# Editing an antibody Fv against a GIY-YIG nuclease family protein

The site on this GIY-YIG nuclease family protein from Bacteroidota posed a problem of mixed chemistry. Its loops, helices and strands set hydrophobic side chains among basic and acidic ones, so a binder had to cover nonpolar surface without burying unpaired charges.

Target sequence: MNRTHKYFTYIITTRNIKLLYVGVTSNLKQRLIEHVTGKRGGYTQRYQCHYLLYFEEFKYIDKAIKREKELKGWSKKKKFALIQTKNPQLKFLNDEILSQ

Starting Fv: VH: QVQLVQSGGEVKKPGASVKVSCKASGYADDGNQYSWVRQAPGQGLEWMGWINRFIGKINYEQKFQGRVTMTTDTSTGTAYMELRSLTSDDTAVYYCARREIDMTFPGQKYGMAVWGQGTTVTVSS VL: DIQLTQSPDSLAVSLGERATINCKSSQSLLNDLVNKFYLAWYQQKPGQPPKLLIYWASNRASGVPDRFSGSGSGTDFTLTISSLQAEDVAVYYCQQTATPHSTFGGGTKVDIK

Structure prediction before any mutation:
Amino acid sequence: MNRTHKYFTYIITTRNIKLLYVGVTSNLKQRLIEHVTGKRGGYTQRYQCHYLLYFEEFKYIDKAIKREKELKGWSKKKKFALIQTKNPQLKFLNDEILSQ
Amino acid sequence: QVQLVQSGGEVKKPGASVKVSCKASGYADDGNQYSWVRQAPGQGLEWMGWINRFIGKINYEQKFQGRVTMTTDTSTGTAYMELRSLTSDDTAVYYCARREIDMTFPGQKYGMAVWGQGTTVTVSS
Amino acid sequence: DIQLTQSPDSLAVSLGERATINCKSSQSLLNDLVNKFYLAWYQQKPGQPPKLLIYWASNRASGVPDRFSGSGSGTDFTLTISSLQAEDVAVYYCQQTATPHSTFGGGTKVDIK
């Protein structure tokens, strides 16, 4: 039985929702753990940017990467408009993902 | 851990405005939204709207659009709700509320877990 | 906007017996991004603000006794108090946060018979 691979383009933020970071991963749960623990380093560790607001699922990695590049070019306002189509209350979704 | 302390009760005449404050004690500089809920005497809970100042998002319940303004003052950690053109139907207890953020594993899995004590607004001639 | 209809409007239950409160939504409360039902339950005693009991339809909030449980899916949800105690006399409300405009149910008053 073949296992379907999944890829995710995701948006995380700081606790006060001042900064947004767009990333791509094949394992959203593990990636969120890495962000929270600071294992990823860099920008997200420096600014405590690990609160999940949004993600999209893709069958193919190249589609997820293309979407990541597209979203990185968007204004903050445009990103929030997208987020609210699926997360209208702007909840931090970490526990929802990690409880799976 | 976070407490919400609201301004004191007010008596208003029809046509006036009221502005209720809601000050967070403890950690108030987070991305949480503040919701306003009212309750007329002997009645149920009525959602009025929410504000998240850090992202500039505000949602008002349709029945209050044009009469309500929700703001925040980040320098004092205070949220405000102003209701204009008051009628006797606006006599109610007004609550502010917010979600709790889980500090152990950051997320907002709760409904409105933190509530202010309520502010009684009485509208009478 | 999503309408929530609670039933019954009031009920009287003997101490130690089960109380059952229903909340019906005009639309599904499923958030398909995270597969959770965004339905919460609150308890409110006279002169007090509401207290969160249940979130995600079935998860107890911190400090809530085990006798409170939530169940249901889609549009139909239930709050159960398995063994009613004197301190459980209150009005209970459901709330949805599945849309930008939140709504509350009309409330259910629970009294001791």

All structures and changes in binding were computed, not measured. Numbering is sequential along each chain, and residues without a heavy-chain or light-chain label belong to the target.

## 1. Light-chain V34A

The original valine lay against L93 and E96, its backbone hydrogen-bonded to Q100. The predicted verdict on alanine was an impaired binder. No reliable pose emerged, but the shorter side chain probably covered less of L93.

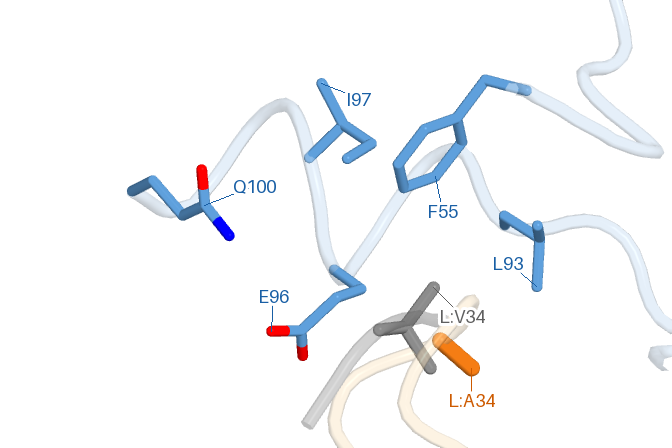
Light-chain V34A near L93, E96 and Q100, with the old side chain gray, the new one orange and target residues blue. Here and below, any dashes link polar atoms that lie close in one sampled model; some don't hold up in repeat predictions, and the text doesn't count them.

## 2. Light-chain Y38K

The tyrosine rested on K91 and hydrogen-bonded to E96. With lysine there, recognition was predicted to deteriorate. The new contacts were uncertain; trading a ring for a positive charge beside K91 may have been unfavorable.

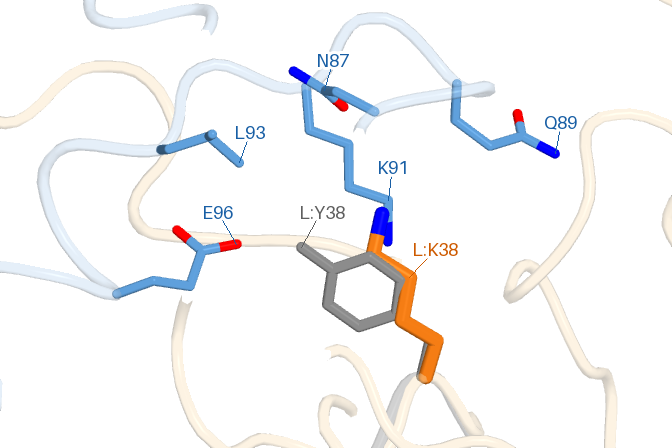
Light-chain Y38K, overlaid on the earlier pose, near K91 and E96.

## 3. Heavy-chain F54Q

The phenylalanine contacted N16. Relative to the best design so far, predicted binding persisted essentially unchanged, and the edit was not kept. The ring may have been dispensable, although the variant could not be placed reliably.

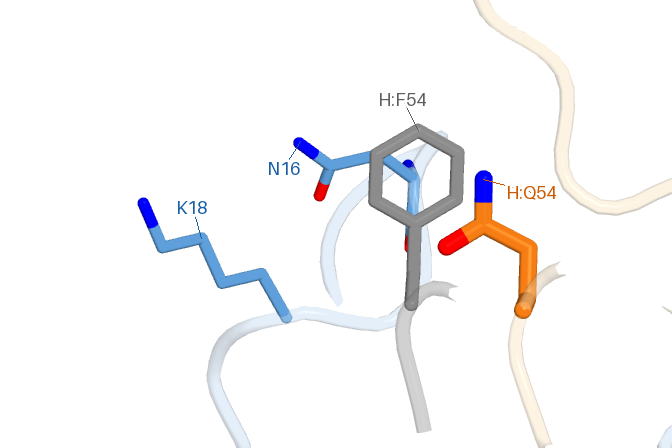
Heavy-chain F54Q beside N16 and K18.

## 4. Heavy-chain I101Y + light-chain Y38L

The isoleucine touched R15 and F92, while the light-chain tyrosine engaged K91 and E96. The computed verdict was a weaker binder, with no dependable pose. Leucine could not supply the hydrogen bond to E96, but either edit might have been responsible.

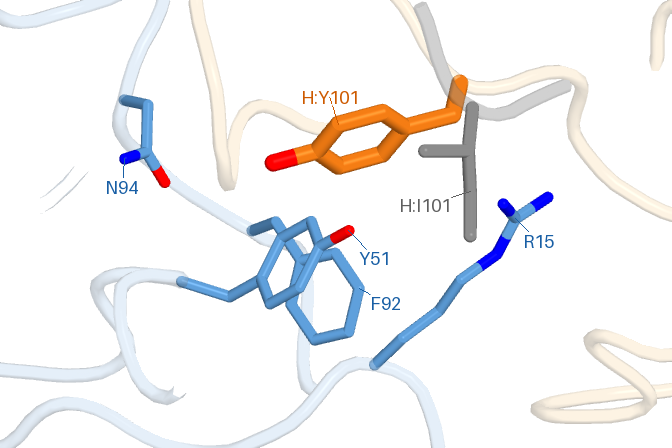
Heavy-chain I101Y, overlaid on the earlier pose, near R15, Y51 and F92.

## 5. Heavy-chain G107P

The glycine only grazed F92, N94 and D95. With proline substituted, recognition was expected to worsen. The geometry remained unresolved; proline's rigid backbone may have distorted CDR-H3.

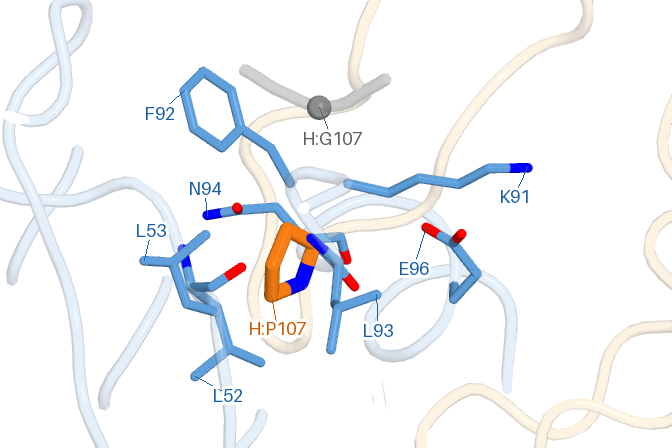
Heavy-chain G107P, overlaid on the earlier pose, near F92 and N94.

## 6. Heavy-chain K109H

The lysine formed a salt bridge with D95. Against the best design so far, modelled binding deteriorated. No trustworthy structure resulted, but a mostly neutral histidine presumably complemented this acidic region less well.

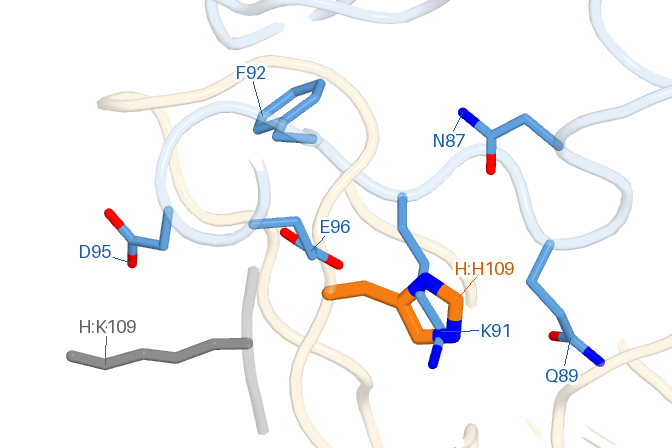
Heavy-chain K109H, overlaid on the earlier pose, near K91, D95 and E96.

## 7. Light-chain T97K

The threonine sat against Q89 and hydrogen-bonded to K91. The prediction was an impaired binder. Its placement was uncertain, though a long cationic side chain could have crowded and repelled K91.

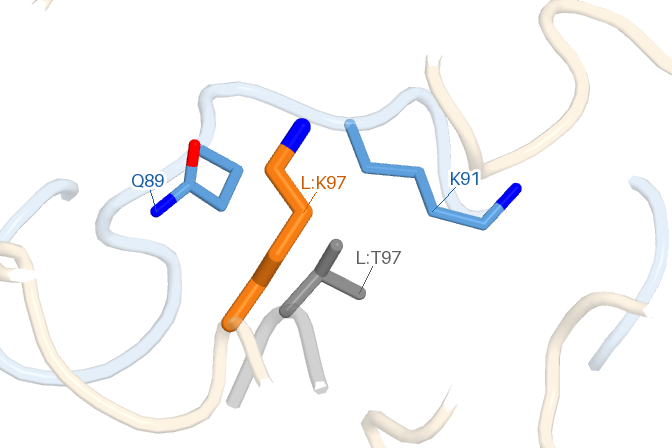
Light-chain T97K beside Q89 and K91.

## 8. Heavy-chain Y27D + light-chain V34L

The tyrosine leaned on R15, and the valine contacted L93, E96 and Q100. With both replaced, recognition was predicted to decline. Without a credible pose, neither edit could be singled out. The starting Fv remained the best design so far.

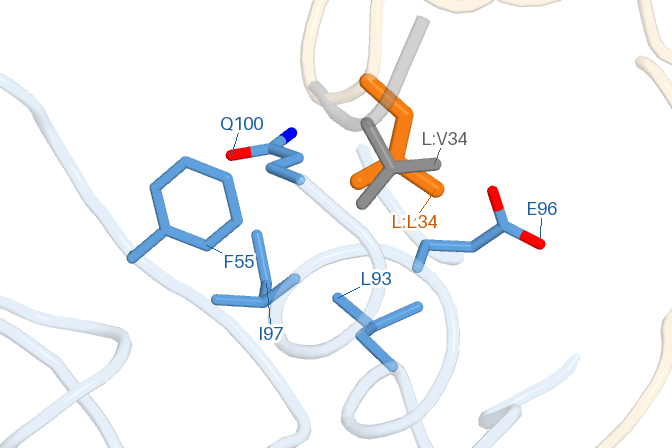
Light-chain V34L near F55, L93 and E96.

## 9. Heavy-chain K57I + heavy-chain G107L

The lysine scarcely reached Q84, and the glycine skimmed F92, N94 and D95. Relative to the best design so far, predicted binding improved greatly, and both edits were carried forward.

Isoleucine now packed against Q84 and leucine against N94. Hydrogen bonds appeared from heavy-chain R99 to the L90 backbone and from the heavy-chain I101 backbone to R15. Filling loosely occupied space probably seated the loops better, although the contributions of the two edits were not separated.

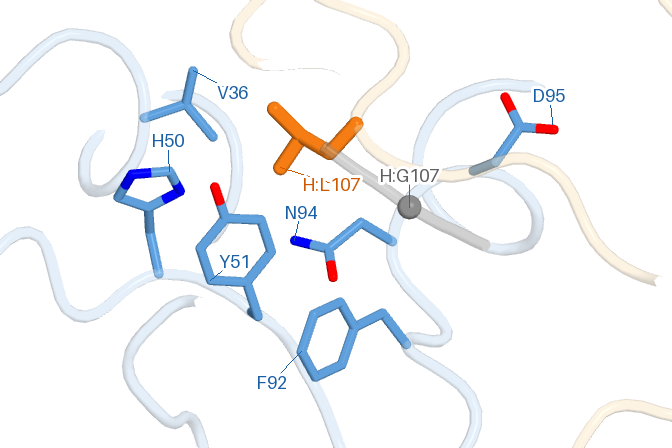
Heavy-chain G107L near F92, N94 and D95.

## 10. Heavy-chain K109N

In the updated design, this lysine had no persistent target contact. The computed verdict on asparagine was a poorer binder. It touched F92, and heavy-chain W50 engaged Q89, but packing was lost between heavy-chain F54 and K18 and between heavy-chain R99 and K91. The lysine may have contributed through longer-range attraction or loop shape.

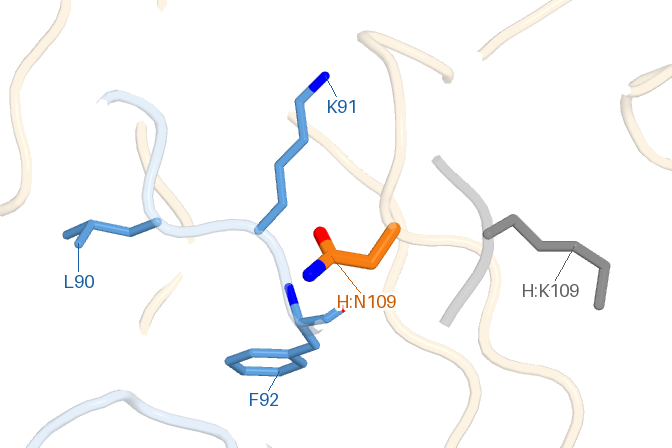
Heavy-chain K109N near L90, K91 and F92.

## 11. Heavy-chain Q33R + heavy-chain Q108T

The first glutamine hydrogen-bonded to Q89; the second lay on F92 and bonded to its backbone. With both edits made, recognition was expected to deteriorate.

Arginine merely rested against Q89, and threonine left F92, bonding to D95 through its own backbone. Both hydrogen bonds gained in trial 9 disappeared, suggesting a disturbed polar network.

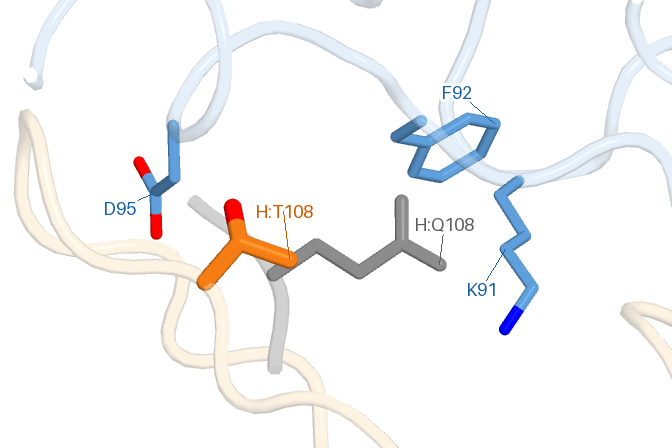
Heavy-chain Q108T near K91, F92 and D95.

## 12. Light-chain T97S + light-chain A98V

The threonine contacted Q89 and hydrogen-bonded to K91, while the alanine brushed P88. Compared with the best design so far, modelled binding improved, and both edits were retained.

Serine kept the K91 bond without packing against Q89, valine still hardly reached P88, and light-chain L33 lost its packing with L93. These contacts did not explain the gain.

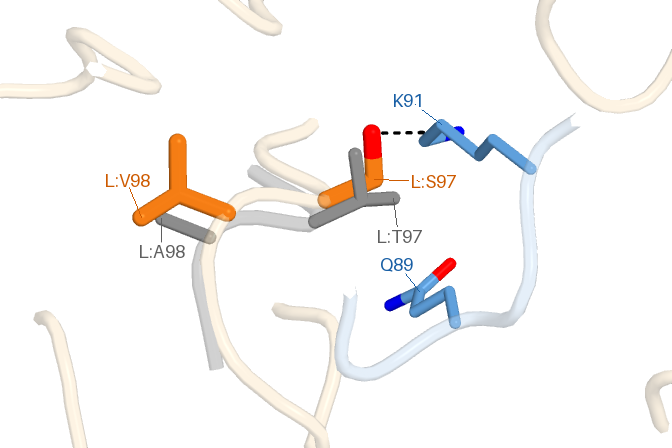
Light-chain T97S + A98V beside Q89 and K91.

## 13. Heavy-chain N52D + heavy-chain P106S

The asparagine made glancing contact with I17 and L90, as did the proline with D95. The predicted verdict was a severely impaired binder.

Aspartate stayed marginally near I17, while serine met Y51 through packing and a backbone hydrogen bond. Heavy-chain D30 and I101 each lost an interaction with R15, and heavy-chain F54 left K18. A charge beside nonpolar residues, a loosened CDR-H3, or both could have been responsible.

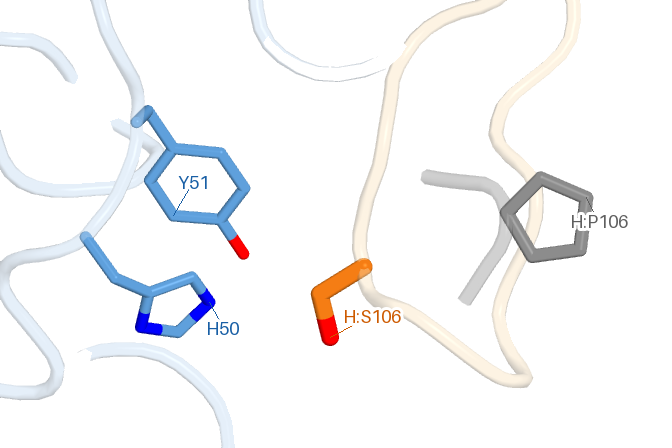
Heavy-chain P106S near H50 and Y51, with the old binder overlaid on the new pose.

## 14. Heavy-chain F54N + heavy-chain F105S

The first phenylalanine covered N16 and K18, the second V36 and L98. With both rings removed, recognition was predicted to weaken. Asparagine kept contact with K18 and hydrogen-bonded to the N16 backbone, whereas serine found no lasting partner. Lost hydrophobic contact was a plausible cause, though this pair could not establish it.

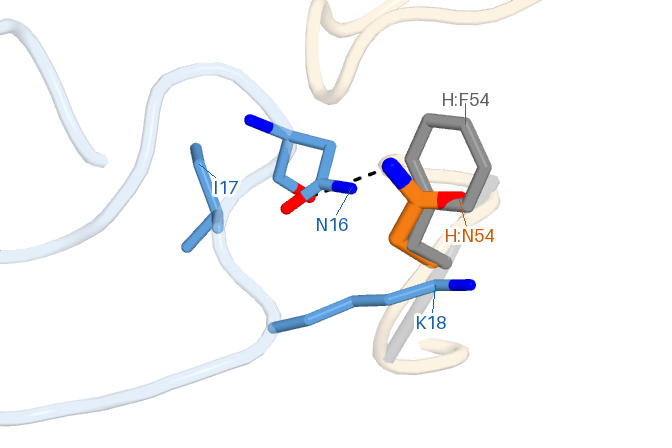
Heavy-chain F54N near N16, I17 and K18.

## 15. Heavy-chain K109N

This edit recurred on the design from trial 12, where the lysine still lacked a stable target contact. Against that design, computed binding deteriorated sharply, and no reliable pose was found. All replacements tried here removed a positive charge, consistent with an electrostatic role near D95.

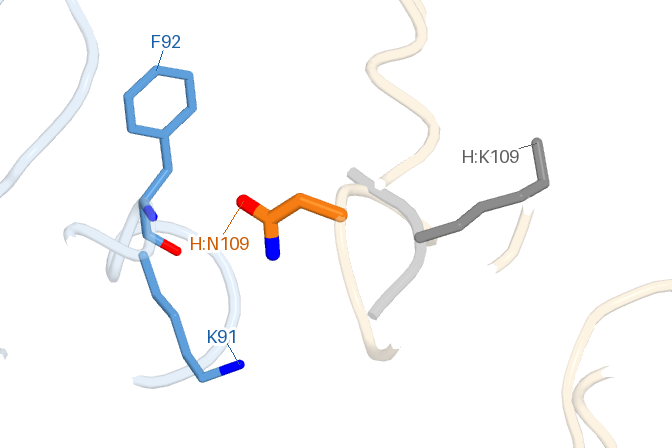
Heavy-chain K109N, overlaid on the earlier pose, near K91 and F92.

## 16. Heavy-chain F105S

The phenylalanine covering V36 and L98 was now replaced alone. The modelled verdict was an impaired binder. Serine held no steady contact, and hydrogen bonds from heavy-chain I101 to R15 and heavy-chain Q108 to F92 vanished. New contacts elsewhere with Q89, L90 and F92 apparently could not offset the missing ring, whose loss might also have explained trial 14.

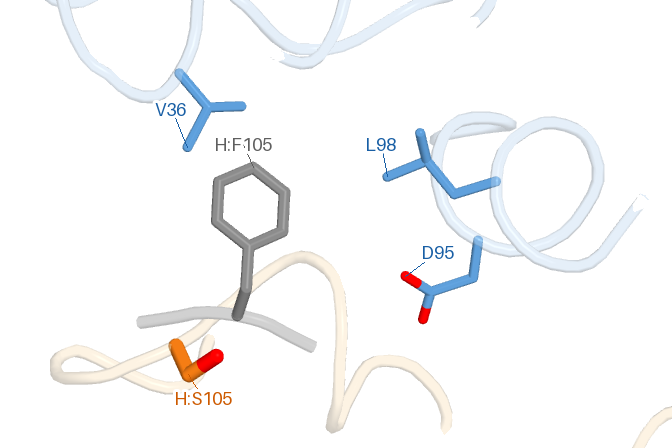
Heavy-chain F105S near V36, D95 and L98.

## 17. Light-chain W56R

The tryptophan lay across D95 and E96. With arginine in its place, recognition was predicted to improve greatly, and the edit was kept.

Arginine preserved that packing and formed salt bridges with both carboxylates. Light-chain Y38 gained packing against E96, while heavy-chain R99 lost its packing against K91. Charge complementarity probably drove the gain, since the guanidinium group offered a flat surface, as the indole had, together with a positive charge.

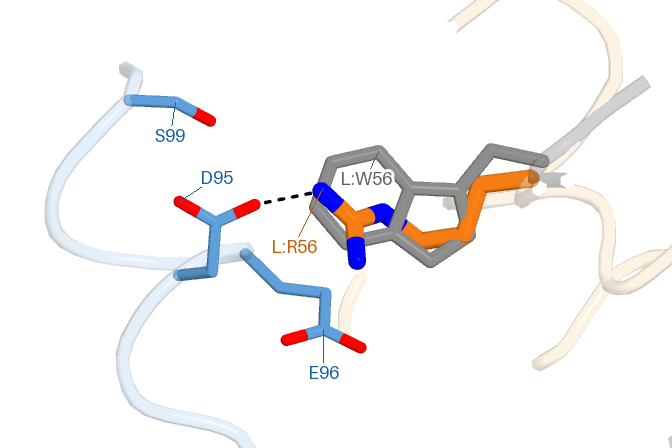
Light-chain W56R near D95, E96 and S99.

## The final design and what the predictions favored

The best design overall carried heavy-chain K57I + G107L and light-chain W56R + T97S + A98V. It had a confidently modelled interface and was predicted to bind far better than the starting Fv.

Final Fv: VH: QVQLVQSGGEVKKPGASVKVSCKASGYADDGNQYSWVRQAPGQGLEWMGWINRFIGIINYEQKFQGRVTMTTDTSTGTAYMELRSLTSDDTAVYYCARREIDMTFPLQKYGMAVWGQGTTVTVSS VL: DIQLTQSPDSLAVSLGERATINCKSSQSLLNDLVNKFYLAWYQQKPGQPPKLLIYRASNRASGVPDRFSGSGSGTDFTLTISSLQAEDVAVYYCQQSVTPHSTFGGGTKVDIK

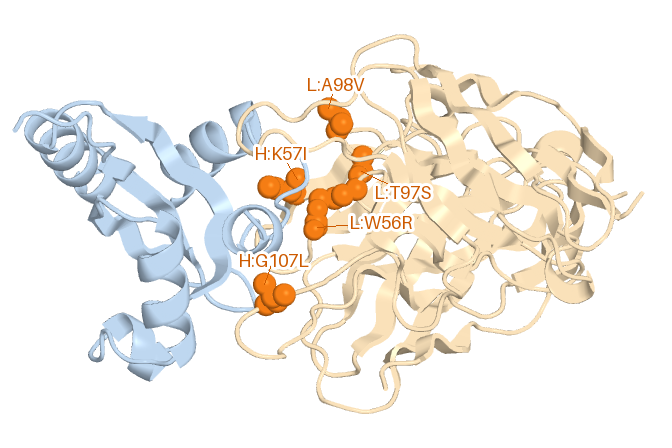
The final complex, with the target pale blue, the binder pale orange and side chains that differ from the start as orange spheres.

At the acidic D95 and E96 patch, the predictions favored positive charge: light-chain R56 and, even without a direct contact, heavy-chain K109. Beside K91 they favored neutral hydrogen-bonding side chains, namely light-chain Y38 and S97, the latter tested only with light-chain V98. Hydrophobic residues suited heavy-chain F105 at V36, light-chain V34 at F55 and L93, and, as a pair, heavy-chain I57 and L107, with the leucine ending against L98.

The final interface also included salt bridges from heavy-chain D30 to R15 and light-chain D32 to K86, and packing by heavy-chain I55 and light-chain L33, though none of these was edited.

The predictions argued against placing lysine beside K91, neutralizing heavy-chain K109, shrinking heavy-chain F105 or light-chain V34, and putting proline at heavy-chain position 107.